Client: What is the target, and where does the binder sit?

Consultant: It is a C2 domain-containing protein from Malvoideae. A 69-residue minibinder lies against its beta strands, nearby loops and both ends of its chain. All structures and outcomes here are computed predictions, not measurements.

Client: Here is the target: MTSMDELMGLLRIHVKRGINLAVRDVRTSDPYVVVRMGTQRLKTKVINKDINPVWNEDLTLPITDPGEPIKLTVFDYDTFSMDDEMGDAEFDIVAFVQALRMDYADFPDGTILAKVQPCRKNCLAEESVVVLREGKVLQDLCLRLRNVECGEVELQLEWIEVPGCKGVSATPTPTA

And the starting binder: DELLEILREMREQYLRVLREDPDRPPGREIYVIPLIVLDADGRFVLVEIRYRGGDEPEAERELLEKFDQ

Here is the predicted structure of the unmutated complex.
Amino acid sequence: MTSMDELMGLLRIHVKRGINLAVRDVRTSDPYVVVRMGTQRLKTKVINKDINPVWNEDLTLPITDPGEPIKLTVFDYDTFSMDDEMGDAEFDIVAFVQALRMDYADFPDGTILAKVQPCRKNCLAEESVVVLREGKVLQDLCLRLRNVECGEVELQLEWIEVPGCKGVSATPTPTA
Amino acid sequence: DELLEILREMREQYLRVLREDPDRPPGREIYVIPLIVLDADGRFVLVEIRYRGGDEPEAERELLEKFDQ
């Protein structure tokens, strides 16, 4: 059971679009995205007949453990049979949360707070940048989908603070 | 205020899961819907609603819609 004392904040995941998704049914696909983290499950709307879908949807997760991976799967909606998977990826928010912990209040707009490089052990298709924009910490990710011949999904991360929660600090503030 | 609107939008995101075929994609696991609401003292609290894929999601949907007043 999760409580306010365990909640660090809310992660708003903006699911922007898919790029060159793999075809599963004959000629076209009806893609939607499922995001999972632990027992949390959210999904986007279905985009009909488009392998370059634009979802532009927010999926918001409560965060208690920033090291827990967030899993993403793209499905091909099918009215008459089980949906086929169009690939999957995962990511974590460790760099994003580390940036949130910085004292960035006086940093210039556009400051790059962190860079995460694509490597064999992650699903990044390109360098992912954590940036300060208009007082907000944002991270853009482009994820290369696994278990399929092609396809990428673009995301943007934003943080929502909730009064009374644990916050992003790794340790409690010492008593004065 | 802005946070209350963000929380309302978050509730709509989970309501979509229940409204738009909660068995798709199928799963038999227990899923948790997190709600952040104000208590009588004006403090935010987190409430968890549990459901199993394939079970009667209409009750959970009705509960979530109640919070979206």

Before I put R16M/D21S on the order sheet, does it hurt binding?

Consultant: Yes, predicted binding suffers. In the binder's first helix, R16 forms a salt bridge with target E57 and a hydrogen bond to target K43's backbone. Methionine makes neither, resting against target T44, while binder S21 loses a backbone bond to K43. These losses probably explain the decline. The starting design stays.

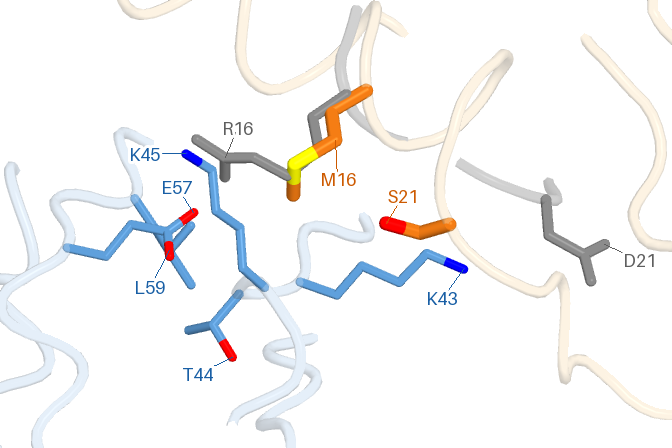
R16M/D21S near target K43, K45 and E57, with old side chains gray, new ones orange and target residues blue. The close-ups each come from a single predicted structure, whose polar contacts are dashed; the text counts only contacts that most of the models share.

Client: If the starting design acquires P34R, which direction would binding move?

Consultant: Upward, the predictions say. On the binder's first strand, arginine keeps proline's contacts with target Q40 and P62 and adds a hydrogen bond to target T2. Its long reach and polar tip seem useful. P34R is carried forward.

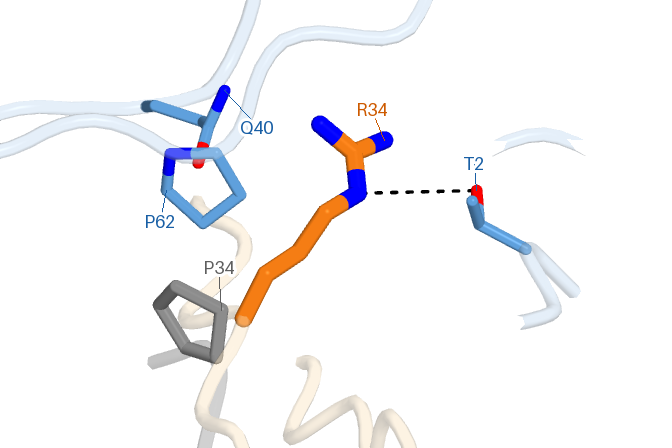
P34R beside target T2, Q40 and P62.

Client: True or false: adding L7F/D23Y weakens binding.

Consultant: False; predicted binding barely shifts. In the first helix, binder F7 rests on target L10, which leucine only grazed, while position 23 has no steady partner either way. Packing lost at binder L3, I6 and E48 may offset the gain. Neither mutation is kept.

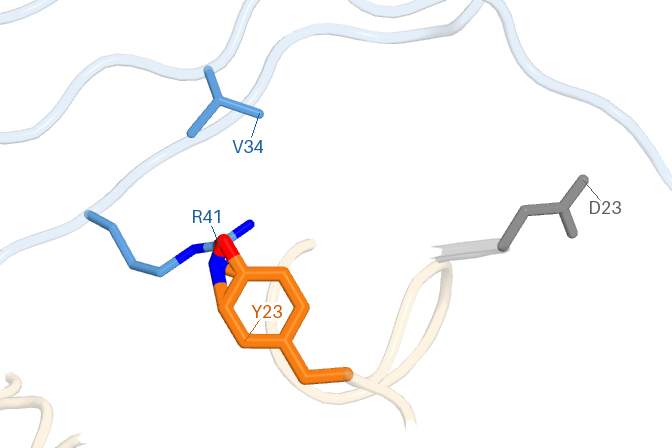
D23Y near target V34 and R41, with the old binder overlaid on the new pose.

Client: Relative to the best design so far, is the E48M variant tighter or looser?

Consultant: Far looser, as modelled. On the binder's second strand, E48 lies against target M1 and T2 and hydrogen-bonds to T2. Methionine holds neither, suggesting that the carboxylate secures the target's N-terminus. Binder E29 also loses its salt bridge to target R36. E48 stays.

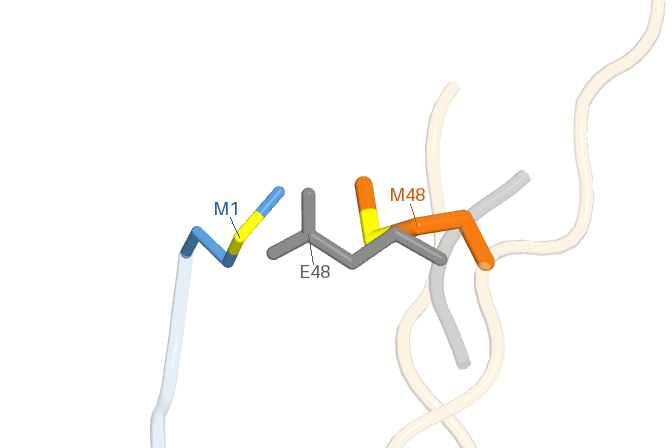
E48M near target M1, with the old binder overlaid on the new pose.

Client: If we introduced Y14R/R24K, should the binder improve?

Consultant: Yes, improvement is expected. In the helix, binder R14 keeps tyrosine's contact with target L42 and adds a hydrogen bond to target T60's backbone. In the loop, binder K24 lets go of target F75, while binder D21 gains a salt bridge to target R41. The new polar contacts plausibly help, though neither mutation can be credited alone. Both are carried forward.

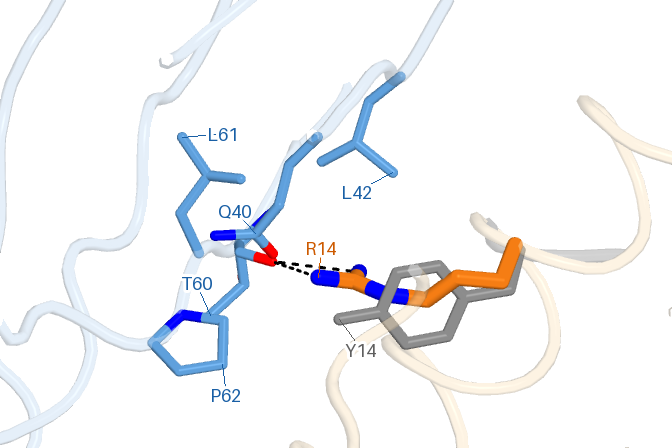
Y14R among target Q40, L42 and T60.

Client: Is L7R/D23V likely to strengthen binding?

Consultant: No, it is predicted to weaken greatly, with no reliable placement of the binder. Binder L7 and D23 only brush target L10 and M82, respectively, so their contacts explain little. A charge beside that leucine may be unwelcome. Both mutations are dropped.

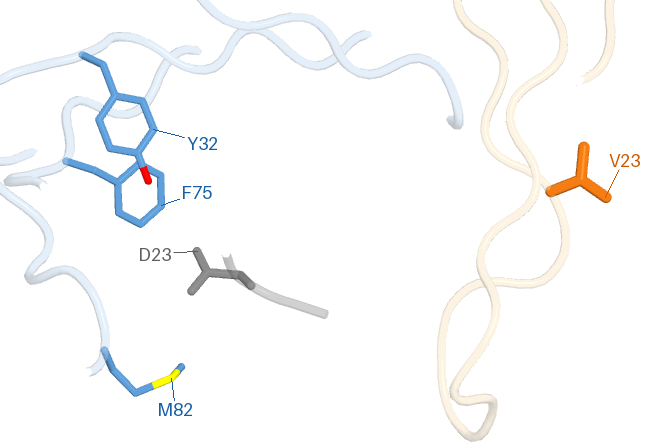
D23V near target Y32, F75 and M82, overlaid on the earlier pose.

Client: Before I order Q13I/V17A, does it hurt binding?

Consultant: No, it is predicted to be essentially neutral. Isoleucine cannot make binder Q13's hydrogen bonds to the backbone of target D58 and T60, and the smaller A17 retains only target K43. Binder K24 gains bonds to target D78 and D83, perhaps compensating. The pair is not kept.

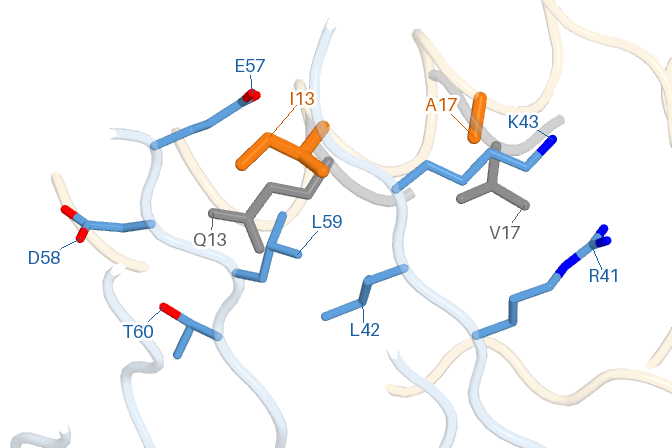
Q13I/V17A facing target L42, K43, D58 and T60.

Client: If the best design so far acquires P57A, where would binding move?

Consultant: Probably nowhere; the prediction stays flat. This position in the binder's second helix has no lasting target contact with either side chain. P57 stays.

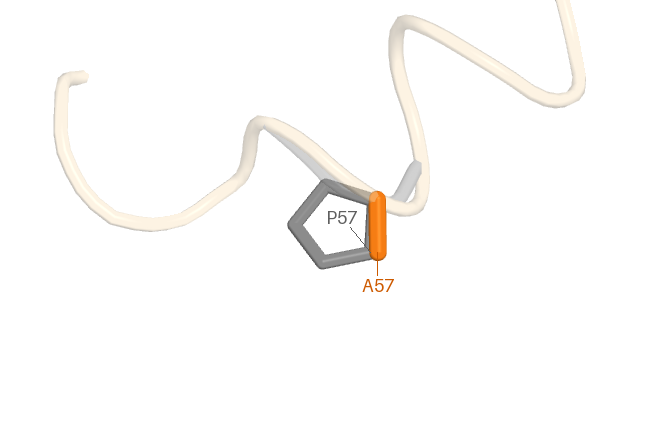
P57A, with no target residue close enough to draw.

Client: True or false: V17I/P22R/K24R makes a weaker binder.

Consultant: False, it is predicted to be stronger. The restored binder R24 lies against target Y77, hydrogen-bonds to D78's backbone and pairs with D83, a natural partner for arginine. Binder I17 touches target L42 and K43, R22 has no steady partner, and binder E20 gains a salt bridge to K43. The contributions cannot be separated, and all three mutations are carried forward.

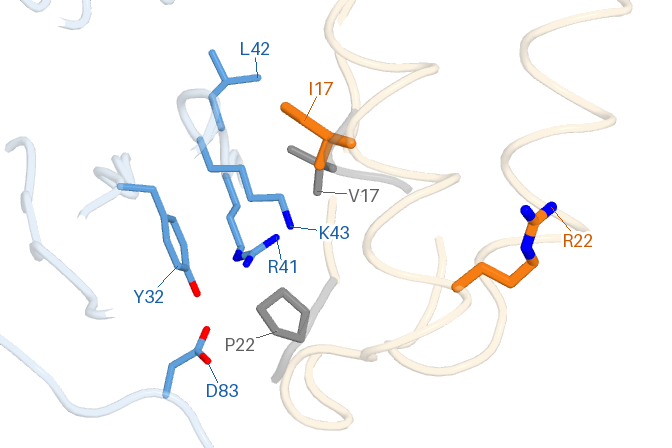
V17I/P22R near target R41, L42, K43 and D83.

Client: Against that design, is the I6R/R14E/E20L variant tighter or looser?

Consultant: Much looser in the prediction, with no dependable complex. Three helix contacts are at stake: binder I6 against target R12 and I160, R14 bonded to target T60's backbone, and E20 paired with target K43. Arginine might repel R12, glutamate cannot donate that hydrogen bond, and leucine has no charge. None is kept.

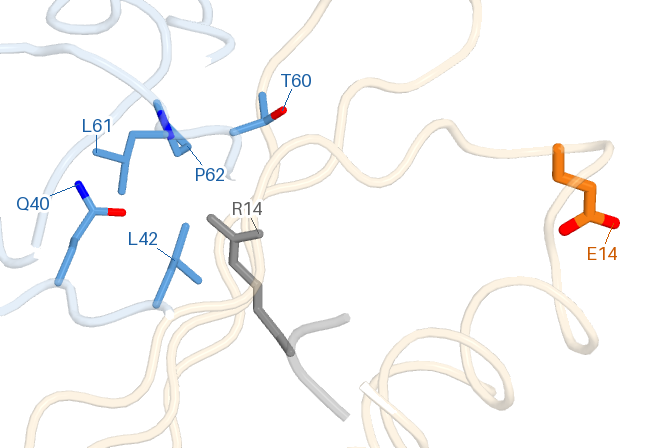
R14E near target L42 and T60, overlaid on the earlier pose.

Client: Should we expect improvement from E20L/P26T/E48L?

Consultant: No, expect a steep decline, with the binder's position uncertain. The leucines remove carboxylates that engage target K43 and T2, and threonine replaces a loop proline resting on target R41. The result echoes E48M, but any of the three could contribute. The variant is set aside.

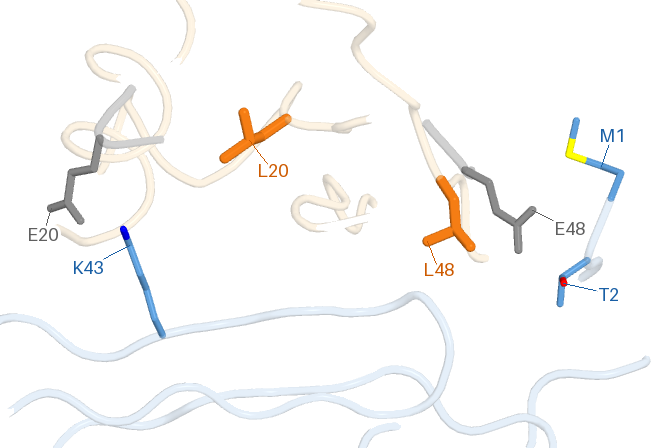
E20L/E48L near target M1, T2 and K43, overlaid on the earlier pose.

Client: Is R24M/F44Y likely to strengthen binding?

Consultant: No, predicted binding weakens. Binder M24 gives up target Y77, D78 and D83, whereas Y44, on the second strand, still covers target V162 and P163. The lost loop contacts are the likelier cause, though the added hydroxyl may also cost something. Neither is kept.

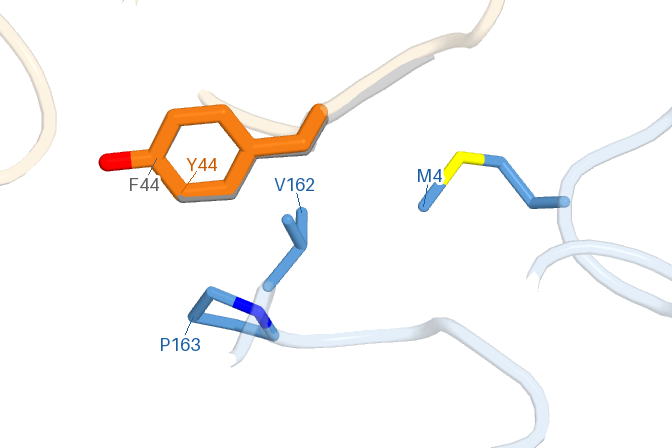
F44Y beside target M4, V162 and P163.

Client: Before M10E/E20L/L46F goes on the order sheet, does it hurt binding?

Consultant: Yes, predicted binding suffers badly, and no convincing arrangement emerges. Binder M10 nestles against target L10, T60 and P62, a largely nonpolar patch that probably disfavors glutamate. Phenylalanine may crowd target T2, S3 and M4, where binder L46 fits, and E20's charge disappears again. All three are dropped.

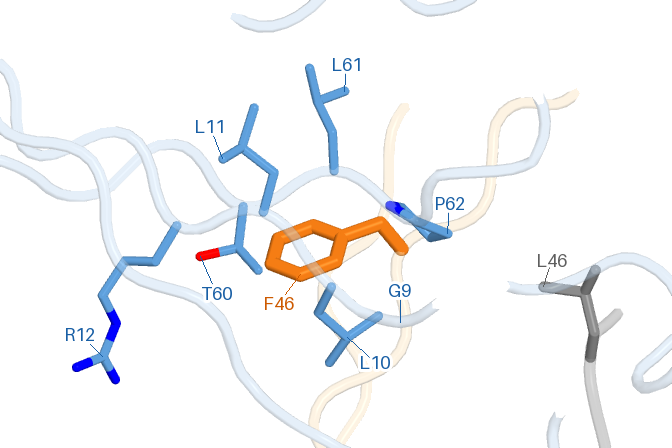
L46F near target L10, T60 and P62, overlaid on the earlier pose.

Client: Suppose the best design so far acquires E20Q/F44V. Which way would binding move?

Consultant: Sharply downward, by prediction, without a trustworthy pose. Glutamine keeps binder E20's size but cannot form its salt bridge to target K43. Valine may be too short to cover target V162 and P163 as the ring does. Either could be responsible, and neither is kept.

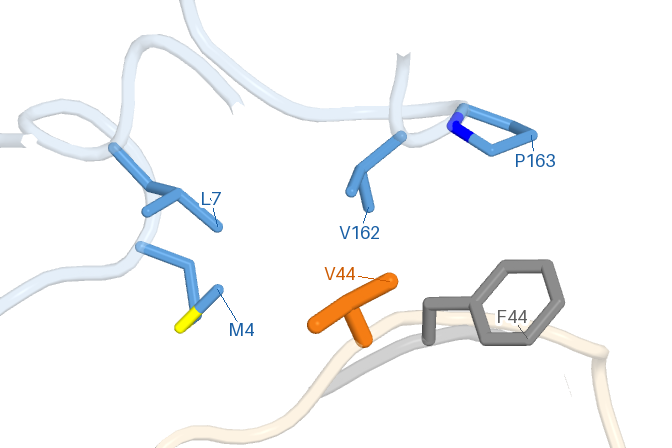
F44V near target M4, L7, V162 and P163.

Client: True or false: R34K/G53S weakens binding.

Consultant: False; computed binding hardly changes. Binder K34 preserves the hydrogen bond to target T2 and the contacts with target Q40 and P62, so either long, basic side chain seems suitable. Binder loop position 53 stays off the interface. Binder R24 loses target Y77 and D78 with no evident net cost. The best design so far stands.

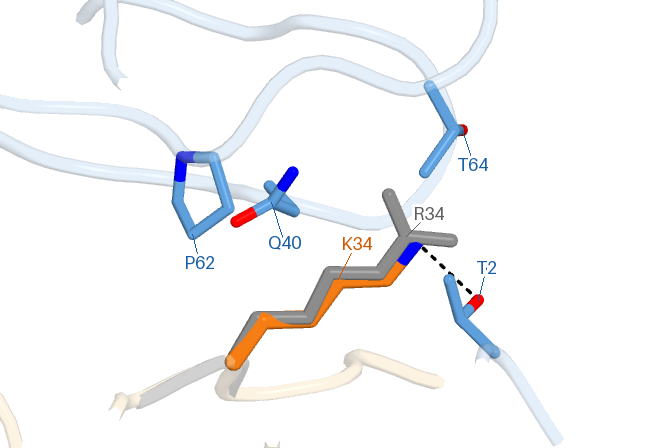
R34K beside target T2, Q40 and P62.

Client: Relative to the best design so far, is the I30L variant tighter or looser?

Consultant: Far looser, as predicted, with no reliable binding mode. Binder I30 only grazes target T39, so contacts do not explain this. Beta-branched isoleucine may help shape the binder's first strand. I30 stays.

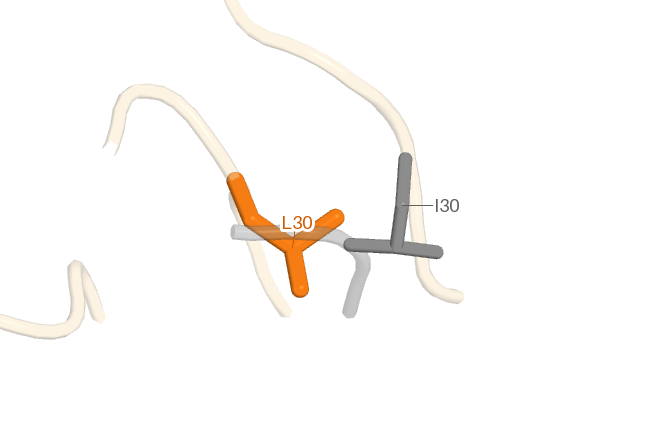
I30L overlaid on the earlier pose, with no target residue close enough to draw.

Client: If we introduced M10R/E20K/D21N, should the binder improve?

Consultant: No, expect a large decline and no settled pose. Binder E20 pairs with target K43, and D21 with target R41 and K43. Reversing one charge and removing the other probably spoils that match, while binder R10 brings a charge to the patch around target L10. None is kept.

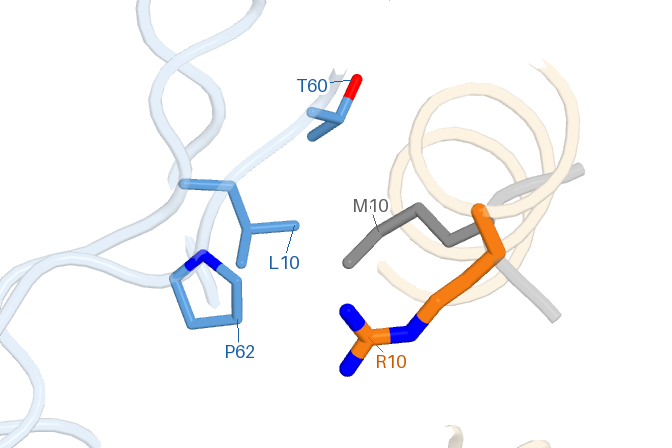
M10R near target L10, T60 and P62, overlaid on the earlier pose.

Client: Which design is best overall?

Consultant: The one carrying Y14R/V17I/P22R/P34R, with position 24 back to arginine. It has a confidently modelled interface and is predicted to bind far better than the start.

Its sequence: DELLEILREMREQRLRILREDRDRPPGREIYVIRLIVLDADGRFVLVEIRYRGGDEPEAERELLEKFDQ

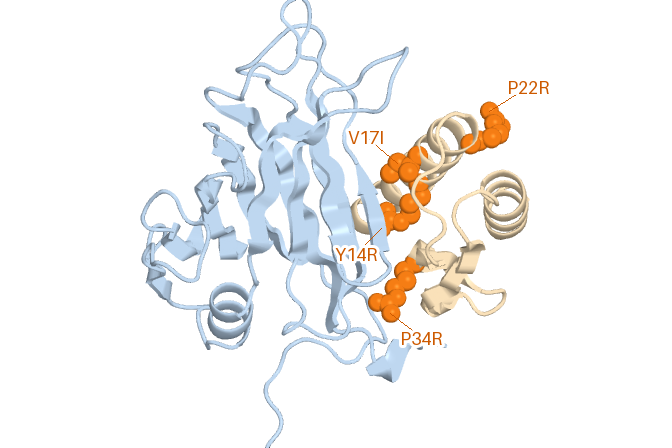
The final complex, target pale blue and binder pale orange, with side chains that differ from the start as orange spheres.

Client: So what does this target want from a binder?

Consultant: The predictions favor nonpolar packing flanked by matched polar groups. For packing, binder M10 meets target L10 and P62, I17 meets target L42, aromatic F44 covers target V162 and P163, and L46 meets target M4.

They favor acids at binder 20 and 21 facing target K43 and R41, arginine at 14 for target T60's backbone, and arginine at 24 for target D83. Target T2 is best served by glutamate at binder 48 and arginine or lysine at 34.

They disfavor a nonpolar residue at binder 48, leucine at 30, charges at 6, 7 or 10, a small residue at 44, and losing the acid at 20. The evidence is cleanest at 30, 34 and 48, each mutated alone; the other preferences are inferred from combined mutations.